# Reading a Nanobody Interface, One Substitution at a Time

The target was a bacterial long-chain-fatty-acid-CoA ligase, an enzyme that activates fatty acids by joining them to coenzyme A; the chain used may be only one domain of it. The binder was a nanobody. Residues are numbered sequentially along each chain, not by an antibody scheme.

Target sequence: MEEFLHQHQTIKEVQVIGVPDQKYGEEVMAWIILKDGVQVSEDELKAYCKGQIATYKIPKYWKFVSEFPTTVTGKVRKVEMRDISAKELGLTQRK

Starting binder sequence: QVQLQESGGGLVQAGGSLRLSCAASGTISKFAMLGWYRQAPGKEREFVATILSSGVTDYADSVKGRFTISRDNAKNTVYLQMNSLKPEDTAVYYCAVVEPGDDGEMYWGQGTQVTVSS

Predicted starting complex, target first:
């Protein structure tokens, strides 16, 4: 998924994470950094995916950001991204 | 429900040009994406060009600089201008549109044949 989304000319960086889901335990979420000066919507990018990949592979949740949380060495912190997203979306783990 | 009809295909010599048109039965400004795809014999259907509702375009690497997608919302028509055609561009070309939203449908045209001879 990340490799595919990186191909779109509007996307600077993308990271795909798992987030909590009450029914299935986890769902797929994309964090997107757009290139400077670009304005595209979640619906537009989802439509781009639908024409080229199976619908079930398309991330359910999307977040547009200016930067990713990183370690001091510059590595992306996916656990932190999951925690931020779960809090913002009100997602809870299945009991 | 939308119906799409492609036209403008045909036989052309290498180096030539064609302009494909896709007439839609409904209002195209409501779709999140309009696009052109193609399928050559024995190959899977591949992405050629898209135009998003924002006006942003994207192209397959094999056609960049040679093909241009555009639209005319007043005429409910999507275009693909194809220049500097090569034999490897020979395929059936399909237009497609995608509704916005998670449950948005994708609609396909019937296809138009483009044949590029050497």

Structures and outcomes alike are computed: each effect reflects how a structure prediction model judged the interface, and no experiment has confirmed any of them.

## The starting pose

The nanobody sat on a helical stretch of the target running from E42 to Q52, and on loops around H8 to T10 and V38 to S41. This surface is mixed. E42, D43 and E44 are acidic, K46 and K50 are basic, and A47 and Y48 offer something less polar.

Three regions of the binder shared the work. In CDR1, M33 packed on the target's A47. In CDR2, S53 and S54 each hydrogen-bonded E44 through both backbone and side chain, L52 packed on E44, V56 lay against Q9, T10 and V40, the backbone of T57 bonded Q9, and D58 touched H8 and bonded Y48. In CDR3, V98 packed on A47, P100 packed on D43, the backbones of G101 and G104 bonded D43 and K50, and M106 packed on K50 and G51. D102 was in a mixed position, paired with K46 but close to the like-charged E42. Framework residues Y37 and F47 added contacts with G51, Y48 and Q52.

Each trial below changed the running best, the strongest design predicted up to that point.

## CDR1 and CDR2 over the acidic helix

Trial 1 made the substitutions A32→V/L52→F. A32 sat at the margin of the target's D43, E44 and A47, while L52 packed on E44. Within the binder, this change was predicted to decrease its affinity for the target, so the starting design remained the running best. Neither new side chain was placed with confidence, so there are no new contacts to read. Both substitutions add bulk, which may have been hard to fit against the helix, but the trial cannot say which one mattered.

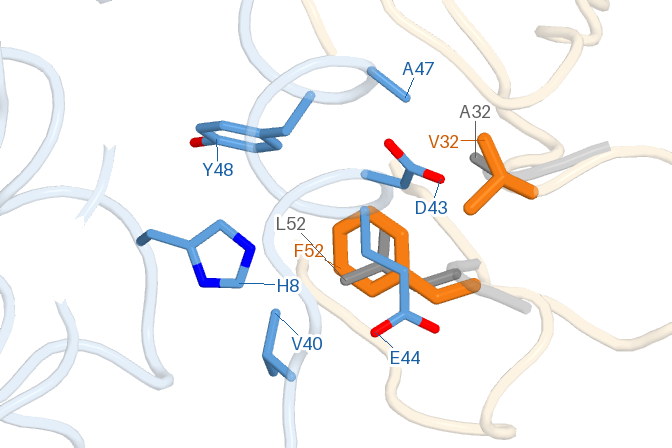
Close-up of A32→V/L52→F with the target's H8, V40, D43, E44, A47 and Y48; the old side chains are gray, the new ones orange and the target's residues blue. Only one of the repeated predictions is pictured each time, with dashes for its possible hydrogen bonds; some don't hold up in repeat predictions, and the text doesn't count them.

Trial 2 made M33→L/S53→R. M33 packed on the target's A47, and S53 hydrogen-bonded E44. With both substitutions, the overall complex seemed more tightly bound in the prediction, and the pair became the running best. L33 now packed on Y48 as well as A47. R53 formed a salt bridge with D43, bonded S41, and kept its backbone bond to E44 while also packing there. A32 gained packing on D43 and E44, whereas P100 lost its packing on D43. A positive charge facing acidic residues is a likely part of the gain, though L33 arrived in the same step and may share the credit.

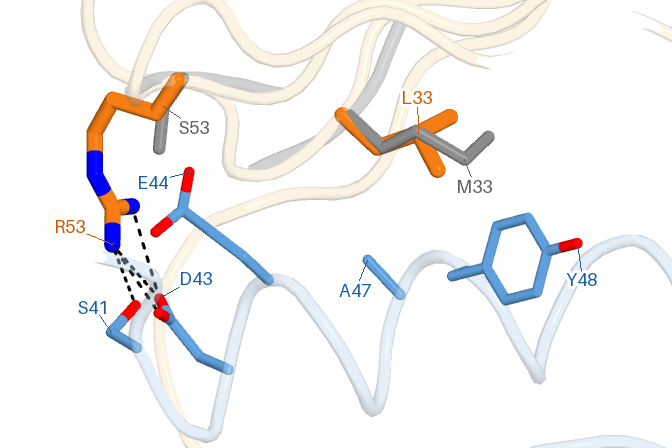
Close-up of M33→L/S53→R with the target's S41, D43, E44, A47 and Y48.

## The CDR3 rim at K50 and G51

Trial 3 made a single substitution, G104→T. G104 touched the target through a backbone hydrogen bond to K50. One would expect the variant, on this prediction, to bind the target more tightly than the running best, and it took that place. T104 kept the same backbone bond, and its side chain made no listed contact. Elsewhere, the binder's D58 now bonded H8 and Q9 instead of Y48. The contacts do not fully explain the gain; threonine is less flexible than glycine, which may have steadied the loop.

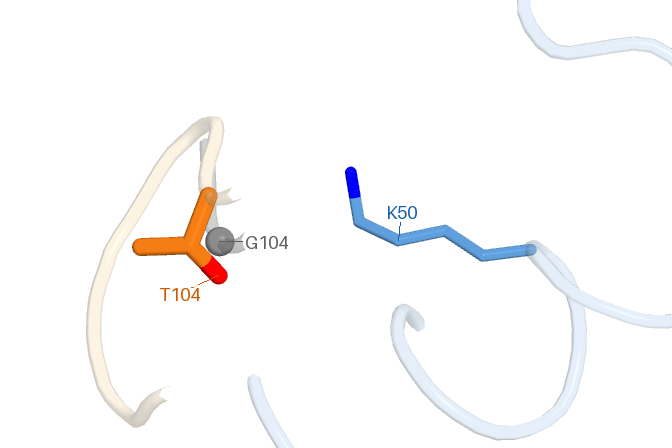
Close-up of G104→T with the target's K50.

Trial 4 made L33→M/M106→I. L33 packed on the target's A47 and Y48, and M106 on K50 and G51. Predicted binding to the target was reduced, tentatively, and the running best was kept. M33 touched A47 but no longer Y48, and I106 was left with only marginal contact with K50 and G51. D58 returned to bonding Y48 in place of H8 and Q9, while T104 gained a side-chain bond to K50. Thinner nonpolar packing at both changed positions is a reasonable explanation, with the two effects inseparable.

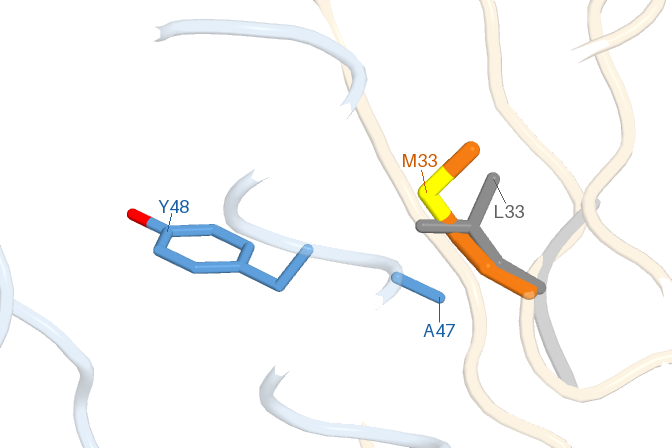
Close-up of L33→M with the target's A47 and Y48.

## The far side of CDR2, with excursions into CDR3

Trial 5 made T50→W/D58→M. T50 was only marginally in contact with the target's Y48, whereas D58 bonded H8 and Q9 and packed on H8 and Y48. The annotation for this pair was strongly affinity-reducing, as a prediction, and it was not carried forward. Neither new side chain had a reliable position. Two larger, less polar side chains had replaced compact polar ones, and the site may not have had room for them.

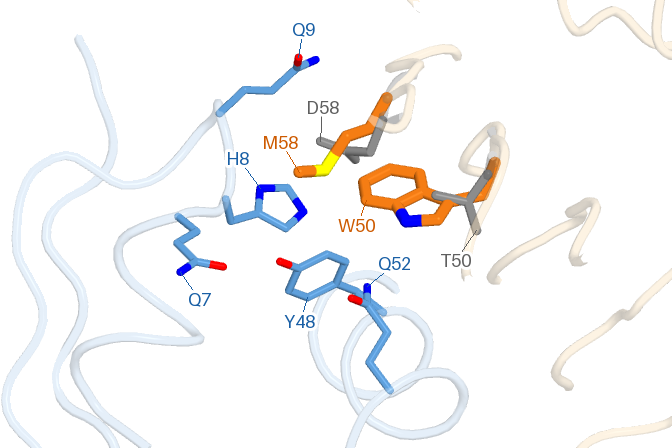
Close-up of T50→W/D58→M with the target's Q7, H8, Q9, Y48 and Q52.

Trial 6 made S54→P/V98→I. S54 bonded the target's E44 through backbone and side chain, and V98 packed on A47 and K50. Predicted affinity for the target was greatly reduced, and the running best stood. The model was not confident about where either new residue lay. Proline restricts the backbone, which may have disturbed the loop beside E44, but V98→I could also have contributed.

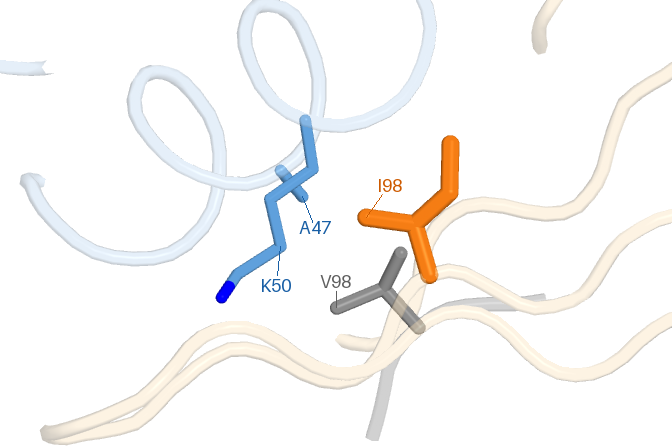
Close-up of V98→I, with the variant laid onto the earlier design's pose, and the target's A47 and K50.

Trial 7 made V56→Q alone. V56 packed on the target's Q9 and T10. Within the binder, this change was predicted to decrease affinity for the target, and it was dropped. Q56 gained a hydrogen bond to Q9 and still packed on T10, but its packing on Q9 was gone. D58 again bonded Y48 rather than H8 and Q9. The new polar bond apparently did not repay the lost nonpolar contact.

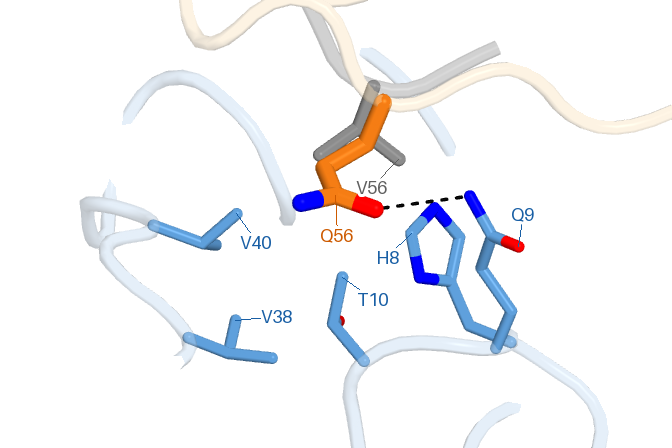
Close-up of V56→Q with the target's H8, Q9, T10, V38 and V40.

Trial 8 made T50→F/V56→L. T50 was at the edge of the target's Y48, and V56 packed on Q9 and T10. With this pair, the overall complex seemed much more loosely bound in the prediction, and the running best was unchanged. Neither replacement could be placed with confidence. Leucine keeps V56's nonpolar character, so the bulk of F50 is one suspect, though the trial does not isolate it.

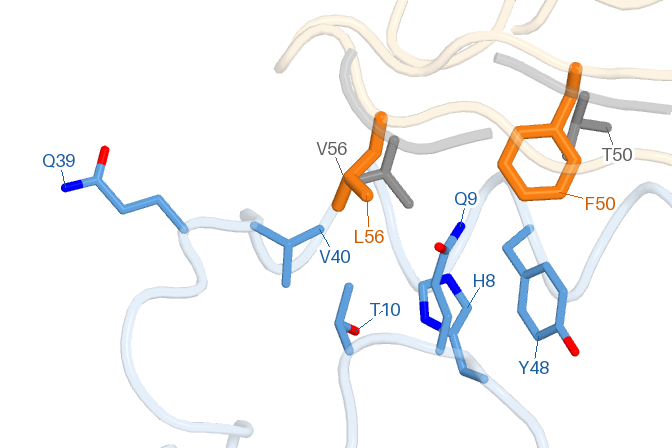
Close-up of T50→F/V56→L with the target's H8, Q9, T10, Q39, V40 and Y48.

Trial 9 made T57→S/D103→Y. T57 bonded the target's Q9 through its backbone, and D103 only grazed K50. One would expect the variant, on this prediction, to bind about as tightly as the running best, which was retained. S57 kept the backbone bond, and Y103 was marginally near K60 instead. Serine closely resembles threonine, and D103 had little contact to lose, so a small effect is unsurprising.

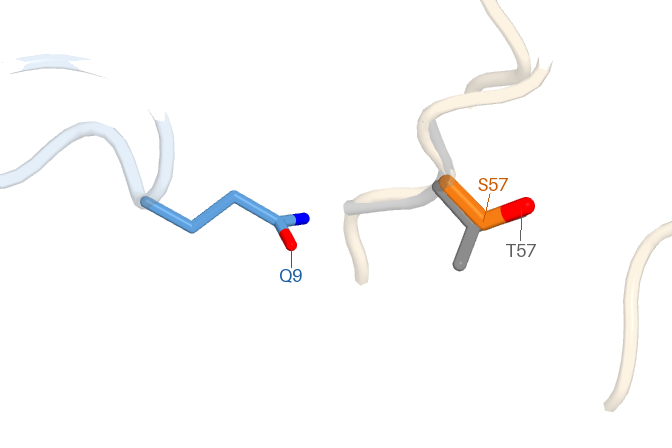
Close-up of T57→S with the target's Q9.

Trial 10 returned to the same CDR2 position with T57→G, replacing the threonine whose backbone bonded the target's Q9. Predicted binding was reduced, tentatively, and the substitution was not kept. G57 preserved the backbone bond, but D58 lost its contacts with H8 and its bond to Q9, picking up a bond to Y48. Glycine's extra flexibility may have loosened this stretch.

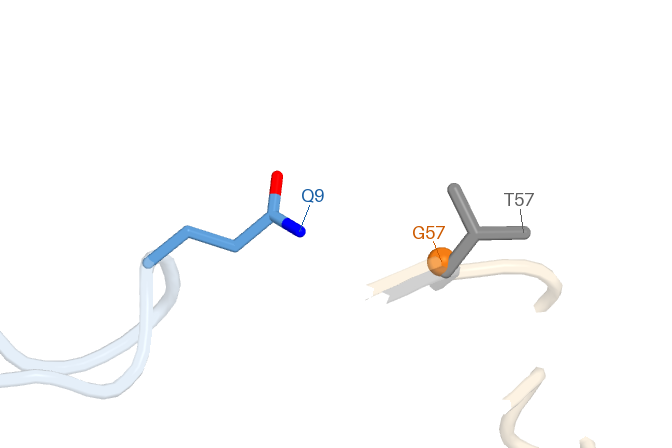
Close-up of T57→G with the target's Q9.

## CDR1 and CDR3 over A47

Trial 11 made L33→T/P100→V. L33 packed on the target's A47 and Y48, while P100 was only marginally near D43. The annotation was strongly affinity-reducing, again as a prediction, and the running best held. Neither new residue had a trustworthy position. Threonine is smaller and more polar than leucine, so it probably suits the surface of A47 and Y48 less well; the share owed to P100→V is unknown.

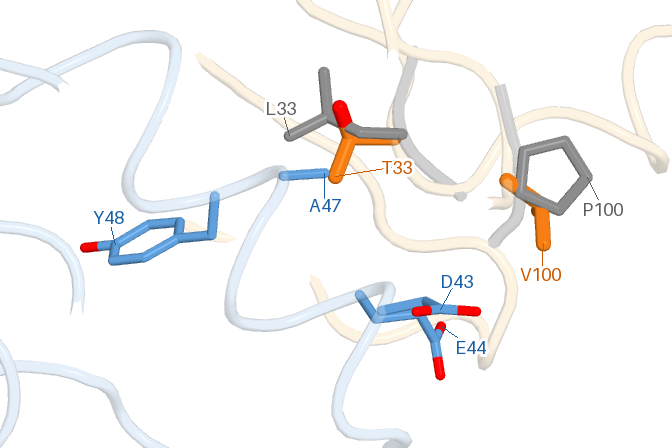
Close-up of L33→T/P100→V with the target's D43, E44, A47 and Y48.

Trial 12 made V98→M/G101→A. V98 packed on the target's A47 and K50, and G101 bonded D43 through its backbone. Predicted affinity for the target was much reduced, and the pair was set aside. The model gave no dependable placement for either. Both substitutions add bulk close to the helix, which may have upset the fit.

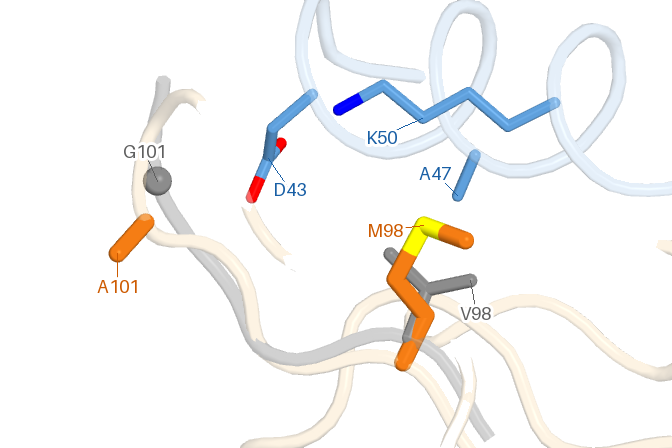
Close-up of V98→M/G101→A with the target's D43, A47 and K50.

## CDR2 revisited, with partners in CDR3

Trial 13 made S54→G/D58→S. S54 bonded the target's E44 through backbone and side chain; D58 bonded H8 and Q9 and packed on H8 and Y48. Within the binder, this change was predicted to leave affinity for the target about the same, and the running best was retained. G54 kept only the backbone bond to E44, and S58 kept only packing on Y48. The lost side-chain bonds may have been worth little, or the two substitutions may have offset each other.

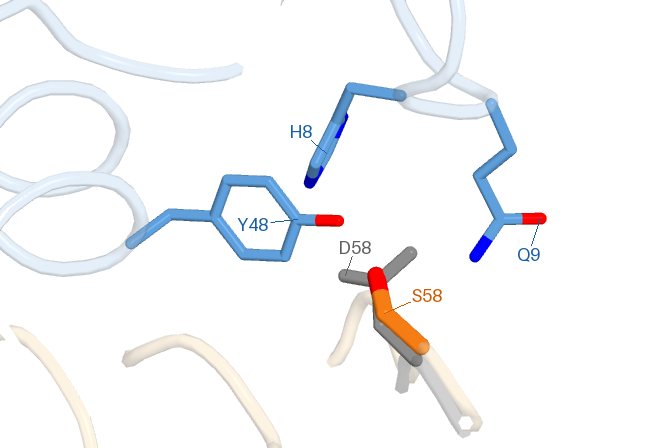
Close-up of D58→S with the target's H8, Q9 and Y48.

Trial 14 made R53→S/D58→I. R53 held the target's D43 by a salt bridge and also contacted S41 and E44, while D58 bonded H8 and Q9. With this pair, the overall complex seemed more loosely bound in the prediction, and it was rejected. S53 bonded only E44, and I58 packed on H8 and Q9. S54 lost its backbone bond to E44, A32 its packing on E44, and L33 its packing on Y48; L52 gained packing on V40, and D102 came close to the like-charged D43. Losing arginine's positive charge beside the acids is a plausible cause, but D58→I is not excluded.

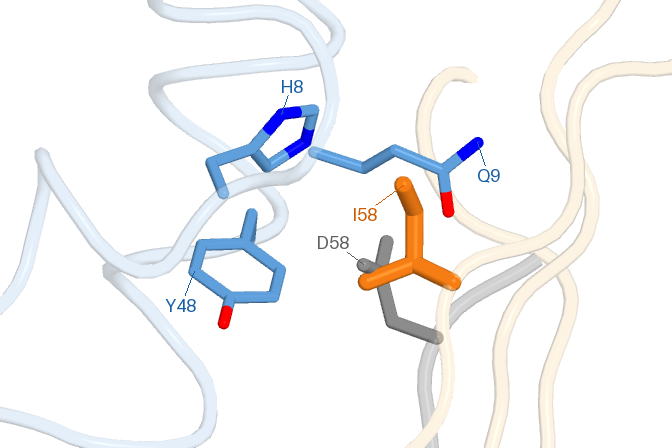
Close-up of D58→I with the target's H8, Q9 and Y48.

Trial 15 made V56→Y/D102→N. V56 packed on the target's Q9 and T10, and D102 paired with K46 while sitting near the like-charged E42. One would expect the variant, on this prediction, to bind the target more tightly than the running best, and it was carried forward. Y56 packed on Q9, T10 and also V38. N102 had only marginal contact with E42, D43 and K46, so the salt bridge was gone along with the charge clash, and D58 no longer packed on H8. The larger aromatic ring probably helped by covering more of the loop surface, though the contribution of N102 cannot be separated.

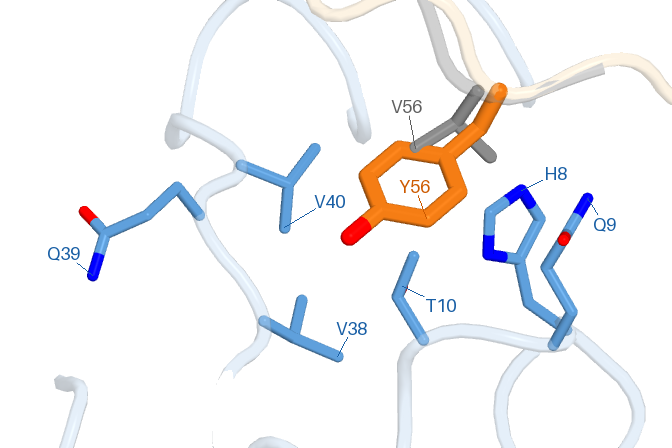
Close-up of V56→Y with the target's H8, Q9, T10, V38, Q39 and V40.

Trial 16 made R53→K/V98→L. By now R53 formed salt bridges with the target's D43 and E44 and bonded S41; V98 packed on A47 and K50. Predicted binding was reduced, tentatively, and the running best was kept. K53 retained its backbone bond to E44 and its packing there, but no salt bridge or S41 bond. L98 matched V98's contacts. A32 lost its packing on D43 and E44, and Y56 its packing on V38, despite gains elsewhere: Y37 bonded the backbone of G51, L52 packed on Y48 and P100 packed on D43. Lysine has the same charge as arginine but a smaller charged group, which may explain the lost pairings.

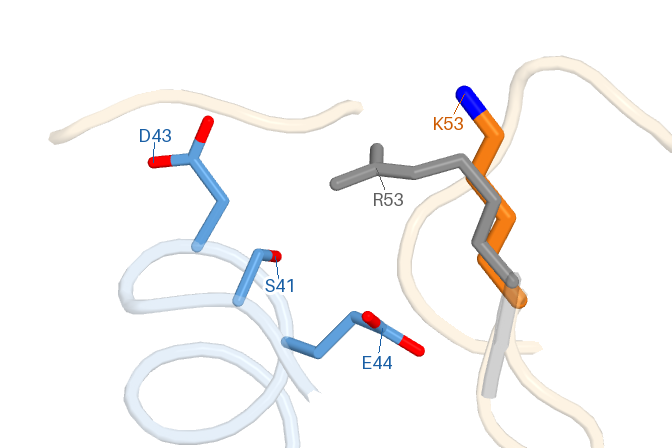
Close-up of R53→K with the target's S41, D43 and E44.

## The rim again, beside K50

Trial 17 made G101→N/M106→W. G101 bonded the target's D43 through its backbone, and M106 packed on K50 and G51. The annotation was strongly affinity-reducing, as a prediction, and the running best stayed in place. Both new residues reproduced those direct contacts, and T104 gained packing on K46, while D58 lost its bond to Q9 and V98 its packing on K50. These modest changes do not account for so large a drop; strain from the added bulk is only a possibility.

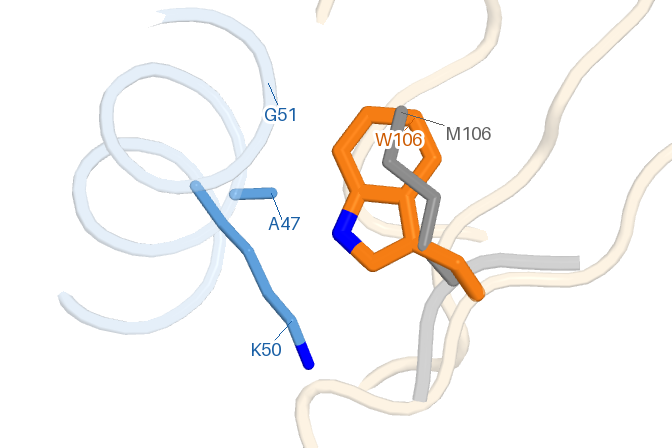
Close-up of M106→W with the target's A47, K50 and G51.

## What this target wants from a binder

The overall best design was the one from Trial 15, which combined M33→L, S53→R, G104→T, V56→Y and D102→N. It was predicted to bind far more strongly than the starting design, with moderate confidence in its interface.

Overall best binder sequence: QVQLQESGGGLVQAGGSLRLSCAASGTISKFALLGWYRQAPGKEREFVATILRSGYTDYADSVKGRFTISRDNAKNTVYLQMNSLKPEDTAVYYCAVVEPGNDTEMYWGQGTQVTVSS

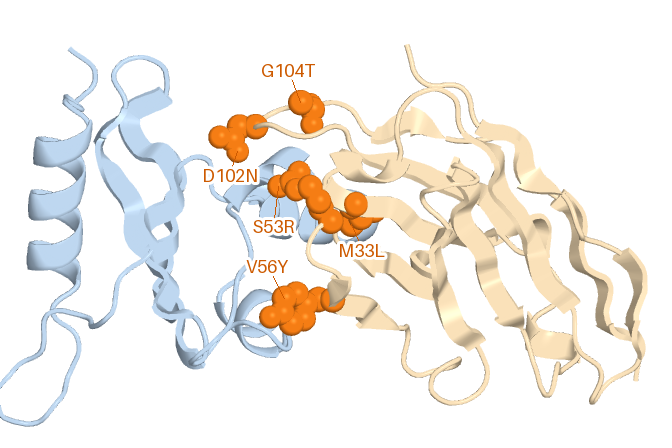
The whole final complex, with the target pale blue, the binder pale orange, and the side chains that differ from the start shown as orange spheres.

The predictions favor a positive charge at position 53, facing the target's D43 and E44. Arginine did best there, and both serine and lysine came with weaker predicted binding, although every test of the position included a second substitution. At position 33 they favor leucine, a nonpolar side chain suited to A47 and Y48, with the same caution about paired changes.

Position 56 rests on the loop at Q9 and T10. A broad aromatic side chain is favored there; glutamine, tested alone, was predicted to be worse. Next to it, position 57 bonds Q9 through its backbone and tolerated serine but not glycine. Position 58 seems to accept a small polar residue, while the pairs that placed methionine or isoleucine there fared poorly.

In CDR3, threonine at 104 is the most clearly supported choice, since it was tested alone. Keeping V98, G101 and M106 is the safer course, because every pair that altered them was predicted to be weaker, even when the contacts survived. Asparagine at 102 is acceptable alongside Y56, but its own effect is unknown.

What the predictions advise against is added bulk where the binder already fits closely: large aromatics at position 50, and larger side chains at 32 and 52. Proline at 54 is also a poor prospect, whereas glycine there, paired with D58→S, cost little. More broadly, counting contacts is not enough: some variants kept their direct contacts and were still predicted to bind much less well.